Reshaping a nanobody's interface with a Leptospira protein

The surface this nanobody covers, on a PF13031 family protein from Leptospira, is a patch where strands and loops meet a helix. Aromatic side chains form much of it, with threonines, asparagines and other polar residues alongside. All structures and binding outcomes here come from a structure prediction model, and none has been measured.

Target sequence: MSEPNYYVSAIRKNQSRARIEHLKVSAISNSIDYGTFWTRESVRNFIKQGFVFYTVYKDSTRTWRKGAHIKLYGDDFLTTDRDSTSKDNLENLPEE

Starting nanobody: QLQLQESGPGLVKPSETLSLTCTVSGGSVLIEGYLSGWIRQPPGKGLEWIGHIDYSGATAYNPSLENRVTISVDTSKNQFSLKLSSVTAADTAVYYCARVDLLKDSPLGFDVRGQGTLVTVSS

Predicted structure:
């Protein structure tokens, strides 16, 4: 059950820049560059339903690489680290 | 204006395949920024997403069901379909086809749905 359904490649933050508001999502496919922005709540709801999201990043050769599993921390926060102590720790994704 | 209508048999025998079709009117079955898919509600339980298809035609299935689920689209008929194989009594539910607006916060996780169709798996 660790195979992803979706990749996340970018984020958008709210006006105050305190919080991720949207995530750029694509199905596992060759079209990561043309993903669609989902609200944070839409991503949260699909994770609650059991869908699997991973971050992706471009390496130095401009090849997409699978990153970290996106999980819920508590009821409300998205996290990607293995100890799950940071809230909204997806901040390493590029902003678009 | 956008409408979704489920059709298909309401009674399916155990071990057989549940097959439903959703006819979309008032809009295209595939639209950028939206998912089209299937949800169900077993008796006395909450809504469960089965799977969906995006604008590109790519599918994603709930991992709890994914080895039994196929969603396909026929753009010439403006329809999309569900096949759920090897059904048991646990698959008895009201089945809805649905559309999700990915830029809208929705408490139910969908924007528009059909009226639903009960499918009973008779053991």
């Amino acid at each position: 059950m660790s195979e992803p359904n979706y990749y996340v490649s970018a984020i958008r933050k709210n006006q105050s820049r305190a919080r991720i508001e949207h995530l750029k999502v694509s199905a596992i496919s060759n079209s990561i560059d043309y993903g669609t922005f989902w609200t944070r709540e839409s991503v949260r709801n699909f994770i609650k339903q059991g869908f699997v999201f991973y971050t992706v990043y471009k390496d130095s050769t401009r090849t997409w690489r699978k990153g970290a599993h996106i999980k819920l921390y508590g009821d409300d926060f998205l996290t990607t680290d293995r100890d799950s102590t940071s809230k909204d720790n997806l901040e390493n994704l590029p902003e678009e | 204006q956008l409408q979704l209508q489920e059709s298909g048999p309401g009674l399916v025998k155990p071990s057989e395949t549940l097959s439903l079709t959703c006819t979309v009117s008032g809009g295209s079955v595939l639209i950028e920024g939206y998912l089209s898919g299937w949800i169900r509600q077993p008796p006395g339980k909450g809504l469960e997403w089965i799977g969906h298809i995006d604008y590109s035609g790519a599918t994603a299935y709930n991992p709890s069901l994914e080895n039994r689920v196929t969603i396909s689209v026929d753009t010439s008929k403006n329809q999309f379909s569900l096949k759920l194989s090897s059904v048991t009594a646990a698959d008895t539910a009201v089945y809805y086809c649905a559309r999700v607006d990915l830029l809208k916060d929705s408490p139910l996780g969908f924007d528009v749905r059909g009226q639903g169709t009960l499918v009973t798996v008779s053991s």

Residues are numbered sequentially along each chain, not by an antibody scheme. At the start, binder L35 in CDR1 rests against target W38 and F46, and binder H52 in CDR2 sits among target Y6, F46 and F51. The framework meets target Q49, G50 and F51, while CDR3 runs along the strand carrying target F37, W38 and T39. Each round alters the parent sequence, meaning the best design so far, and is judged against it.

Round 1 makes the change A60W in CDR2, which is predicted to destabilize the complex. The small alanine lies against target Y6, and with tryptophan there the model cannot place the nanobody reliably. The space beside that tyrosine may be too tight for a double ring, and A60 stays.

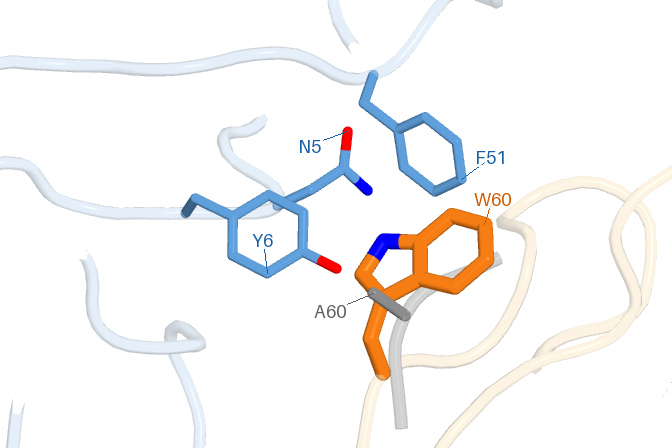
A60W near target N5, Y6 and F51, with the old side chain in gray, the new one in orange and target residues in blue. In every panel, a dashed line is a polar contact in that particular model; the text goes by what most predictions agree on, which may be fewer bonds.

Round 2 pairs L102I with D105H in CDR3 and comes out behind in the prediction. Binder L102 leans on target W38 and shares a backbone hydrogen bond with target T39, while binder D105 hydrogen-bonds to T39 and touches target E41. The variant's position is uncertain. Isoleucine branches close to the backbone and could disturb the pairing, but the histidine may equally be responsible.

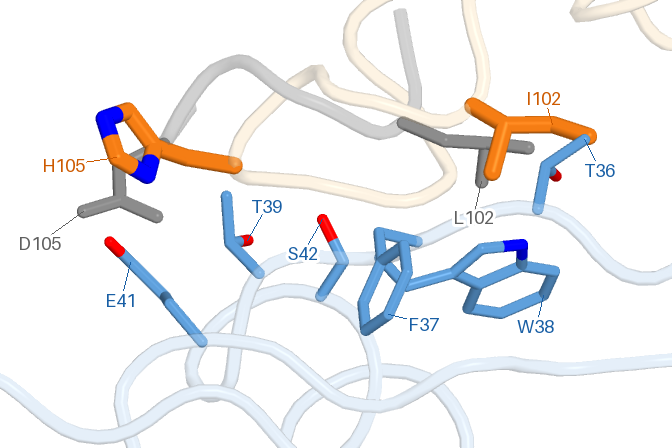
L102I and D105H beside target W38, T39 and E41.

In round 3, H52I, A60I and D105N together are predicted to destabilize the complex. Isoleucine cannot make the hydrogen bond from binder H52 to target Y6, and it adds bulk at binder position 60, beside the same tyrosine. No dependable arrangement emerges, so the cost cannot be traced to one change.

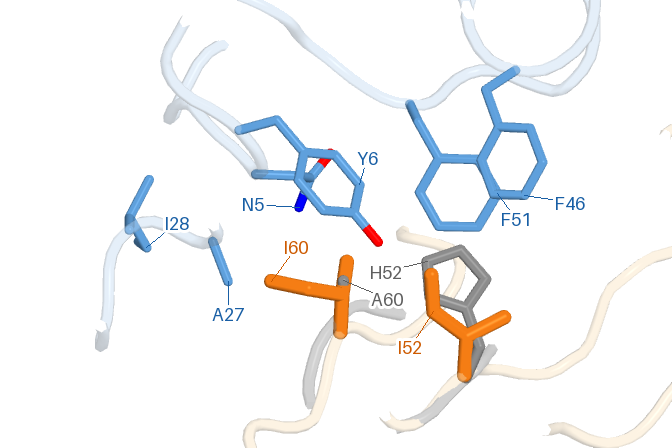
H52I and A60I with target Y6, F46 and F51.

Round 4 tries L102R alone, and it falls behind the parent sequence in the prediction. Leucine offers target W38 a compact nonpolar surface, whereas arginine is long and charged. It probably fits this spot less well, though the model gives no clear view of its contacts. The starting nanobody remains the parent sequence.

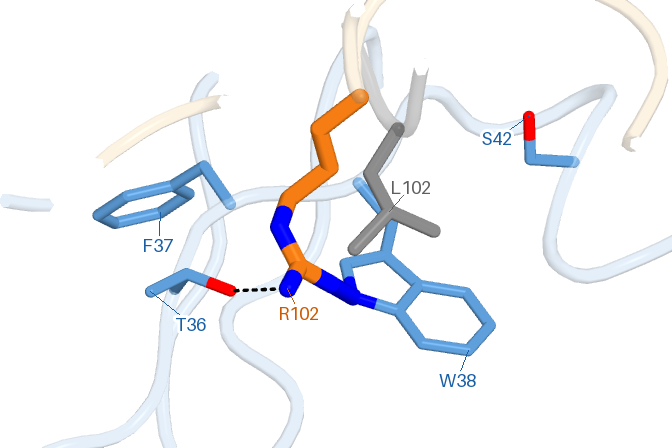
L102R near target T36, F37, W38 and S42.

Round 5 combines L102P and L103E, which are predicted to stabilize the complex greatly. Proline keeps the contact with target W38 and the backbone bond with T39, and adds a backbone hydrogen bond to target S42. Glutamate trades leucine's contact with target F37 for a hydrogen bond to target T36. Elsewhere, binder D54 now bonds to target N30, and the backbone of binder K104 to target S42. Proline restricts backbone rotation and may hold CDR3 in a suitable shape, although its share cannot be separated from glutamate's. Both changes enter the parent sequence.

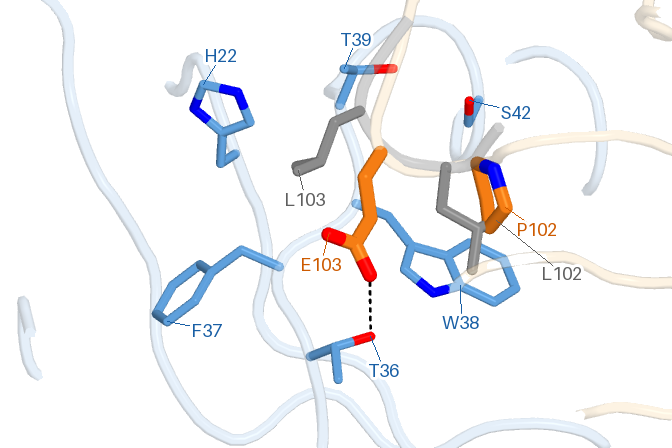
L102P and L103E along target T36, F37, W38, T39 and S42.

With S56Y in CDR2, round 6 comes out ahead in the prediction. The serine hydrogen-bonds to target N30, while the tyrosine lies against both N30 and target Y34. A broad ring covering more surface is plausibly worth more here than a small polar contact that water could replace. Y56 is carried forward.

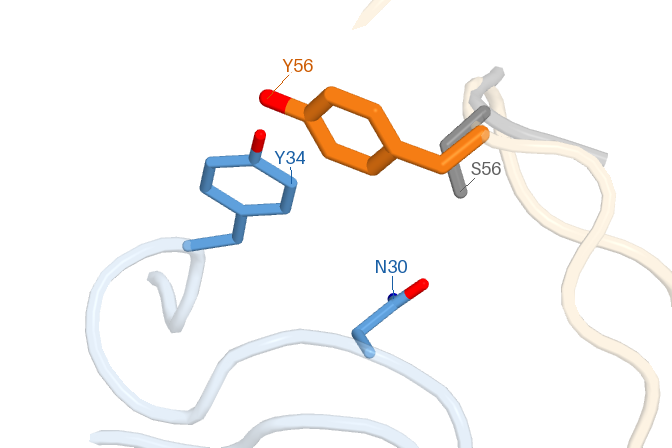
S56Y beside target N30 and Y34.

Round 7 introduces Y56G, P102L and K104Q, and is predicted to destabilize the complex severely. Glycine has no side chain to replace the ring against target N30 and Y34. Leucine still meets target W38 and T39, but binder positions 102 and 104 both lose their backbone bonds to target S42, and binder E103 loses its bond to target T36. A new backbone bond from binder S106 to target N45 evidently does not compensate.

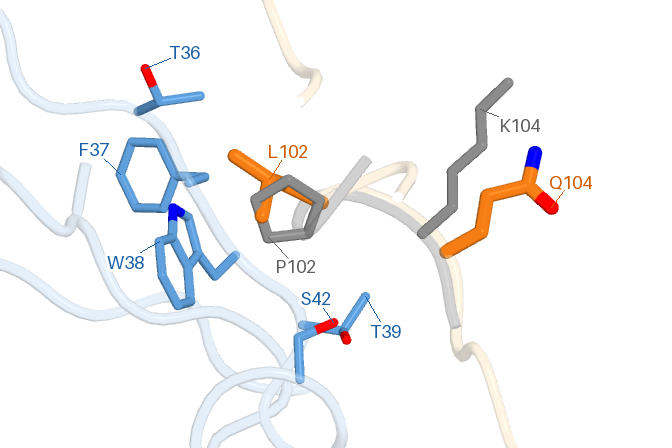
P102L and K104Q with target T36, W38, T39 and S42.

H52D and Y56R, in round 8, come out far behind in the prediction. Both replace rings that lie against target aromatics with charged groups, and the model no longer settles on a placement. Burying aspartate beside target F46 and F51 would mean stripping water from its charge, a likely cost, though the arginine may also contribute.

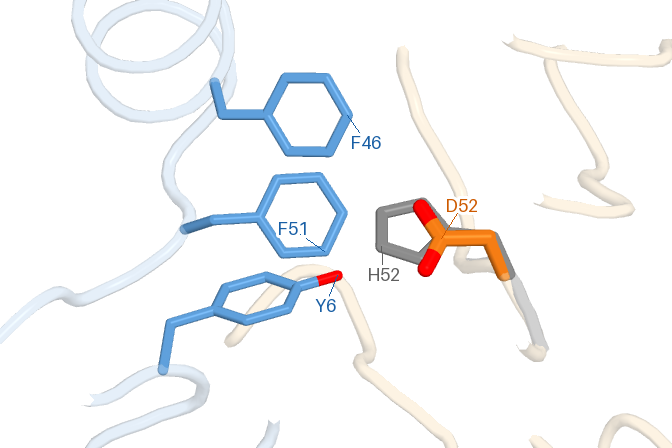
H52D laid onto the parent sequence's pose, among target Y6, F46 and F51.

Round 9 makes D54E and D105N, a pair predicted to destabilize the complex. Glutamate retains the hydrogen bond to target N30, and asparagine retains the contacts with target T39 and E41. The losses lie elsewhere: binder H52 slips off target F51, and binder Y56 off N30. The longer side chain at position 54 may nudge CDR2, suggesting that a change can preserve its own contacts while disturbing its neighbors. Both aspartates stay.

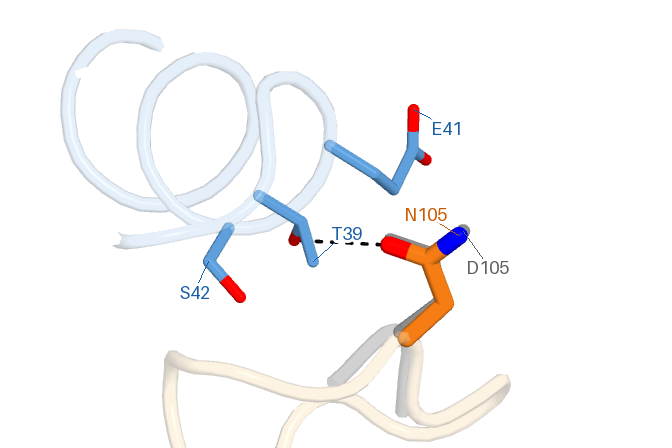
D105N near target T39, E41 and S42.

Round 10 tests L35Y, and the prediction puts it far behind the parent sequence. The leucine nestles against target W38 and F46, but with tyrosine the binding arrangement becomes uncertain. Because this change stands alone, the loss belongs to position 35. A larger, rigid side chain with a polar tip probably suits that space poorly.

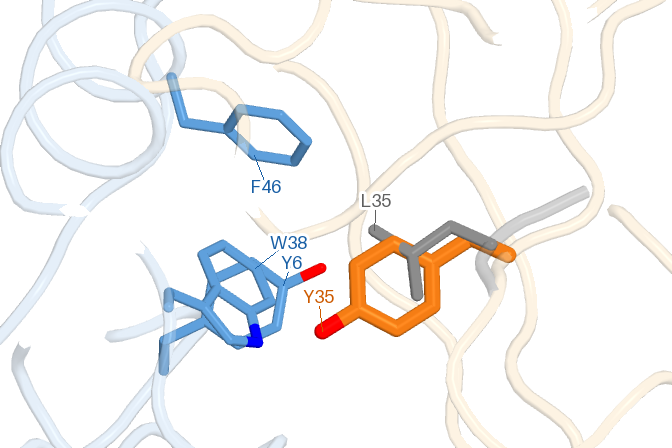
L35Y laid onto the parent sequence's pose, beside target Y6, W38 and F46.

S36Q, in round 11, leaves the predicted stability essentially unchanged. Neither serine nor glutamine makes lasting contact with the target, which may explain why this CDR1 position tolerates the change despite adjoining binder L35. The parent sequence keeps S36.

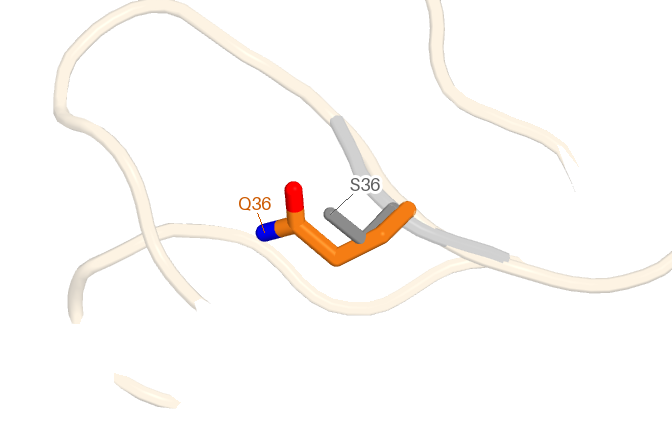
S36Q, with no target residue close enough to be drawn.

Round 12 brings together L35M, H52Y and Y61H, which are predicted to destabilize the complex strongly. The first two alter side chains that both touch target F46, while binder Y61 bonds to target N5 through its backbone. The variant cannot be positioned with confidence. Crowding around F46 is possible, but the contacts do not establish a cause.

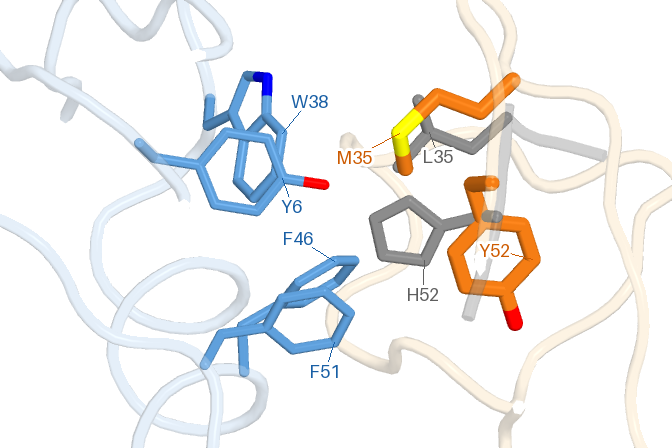
H52Y and L35M among target Y6, W38, F46 and F51.

In round 13, D54S, Y56T and S106L come out far behind in the prediction. The CDR2 changes shorten the side chains that reach target N30 and Y34, whereas binder S106 only grazes target N45. Losing the CDR2 contacts is a reasonable explanation, but no trustworthy structure is available to confirm it.

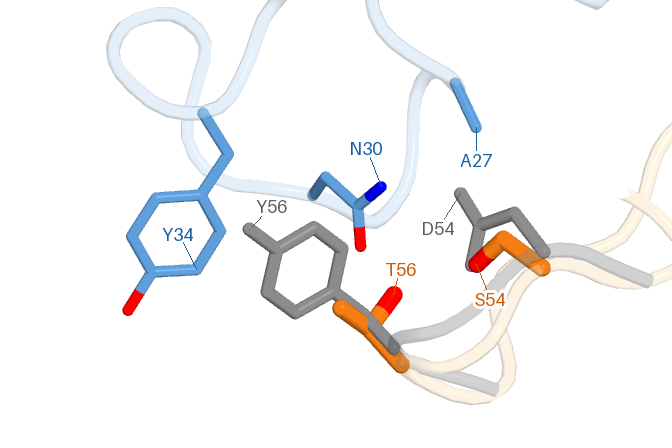
Y56T and D54S laid onto the parent sequence's pose, near target A27, N30 and Y34.

Round 14 applies L35M, Y56W and A58W, and a large destabilization is predicted. Binder A58 only brushes target A27, S29 and N30, and binder Y56 already occupies the space beside N30. Two tryptophans might overfill this area, or methionine might fit target W38 and F46 poorly. The variant's placement is too uncertain to tell.

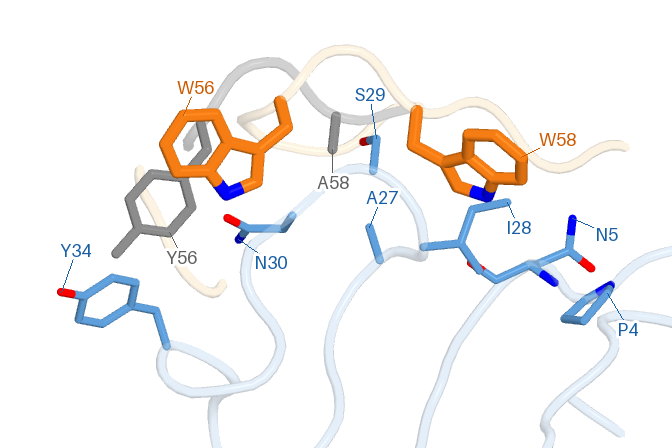
A58W and Y56W with target A27, S29, N30 and Y34.

L35H, Y61F and P102L make up round 15, which trails the parent sequence by a wide margin in the prediction. Histidine loses leucine's close fit against target W38 and F46 and merely skims target T36 and W38. Binder F61 and L102 keep the backbone bonds at their positions, and L102 even reaches F46. Other contacts appear, including a backbone bond from binder P107 to target N45, but binder H52 leaves target F51 and binder E103 loses its bond to T36. Position 35 is a likely contributor, though it is not isolated here.

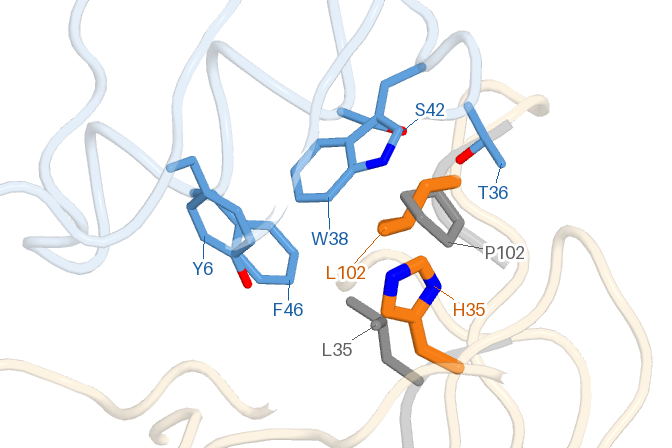
P102L and L35H near target T36, W38, S42 and F46.

Round 16 makes H52F, V100L and D101N, and is predicted to stabilize the complex. Phenylalanine gives up histidine's contacts with target Y6, including the hydrogen bond, but stays against target F46 and F51. Leucine reaches further than valine and turns a glancing contact with F46 into a close one. Binder position 101 has no stable target contact before or after, while binder E103 settles against target T36. Better nonpolar coverage of F46 may explain the gain, though no single change can claim it. All three join the parent sequence.

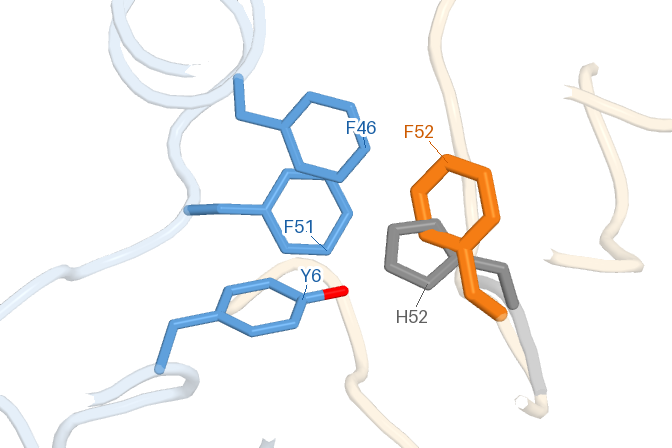
H52F among target Y6, F46 and F51.

Round 17 tries P102L, E103L and K104S, and comes out behind in the prediction. Binder L102 still touches target W38 and makes backbone bonds to T39 and S42. However, position 103 loses its hydrogen bond to target T36, position 104 its backbone bond to S42, and binder D105 its bond to T39. Binder F52 and Y56 also lose contact with target F51 and N30, respectively, although binder W49 gains target F46. The thinner polar network probably contributes, and the changes are dropped.

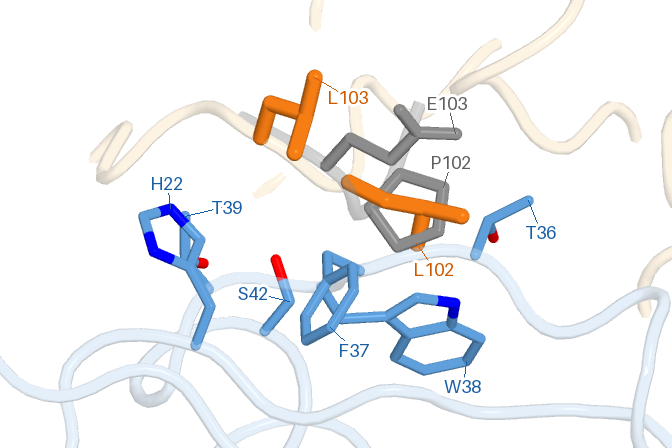
P102L and E103L along target H22, T36, F37, W38 and T39.

The best design overall is the one from round 16, which comes out far ahead of the start in the prediction. It carries H52F, S56Y, V100L, D101N, L102P and L103E.

Final nanobody: QLQLQESGPGLVKPSETLSLTCTVSGGSVLIEGYLSGWIRQPPGKGLEWIGFIDYYGATAYNPSLENRVTISVDTSKNQFSLKLSSVTAADTAVYYCARLNPEKDSPLGFDVRGQGTLVTVSS

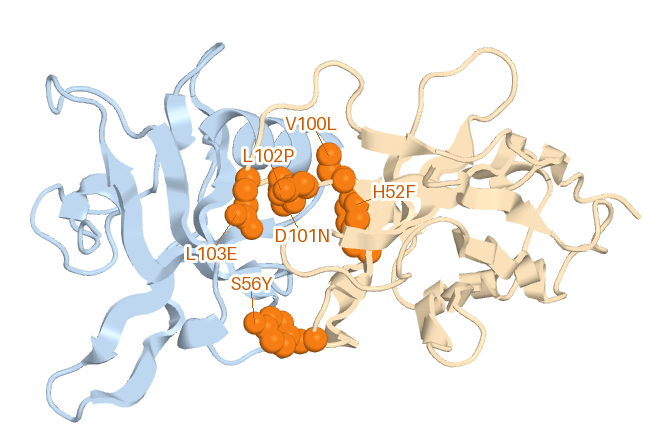
The whole final complex, with the target in pale blue, the binder in pale orange and side chains that differ from the start as orange spheres.

Against this target, the predictions favor well-fitted nonpolar side chains over target W38, F46 and F51, supplied by binder L35, F52, L100 and P102. Beside that core, they favor tyrosine at binder position 56 against target N30 and Y34, aspartate at 54 bonding to N30, and a small alanine at 60 against target Y6. In CDR3 they favor P102 together with E103, K104 and D105, making hydrogen bonds to target T36, T39 and S42. The framework contacts with target Q49, G50 and F51 persist from the starting design.

The predictions argue most directly against tyrosine at binder position 35, tryptophan at 60 and arginine at 102, each tested alone. Combined changes also counsel against other replacements of L35, polar or charged substitutes at 52, shrinking Y56, and returning P102 to leucine, although in those cases the blame cannot be assigned to one residue.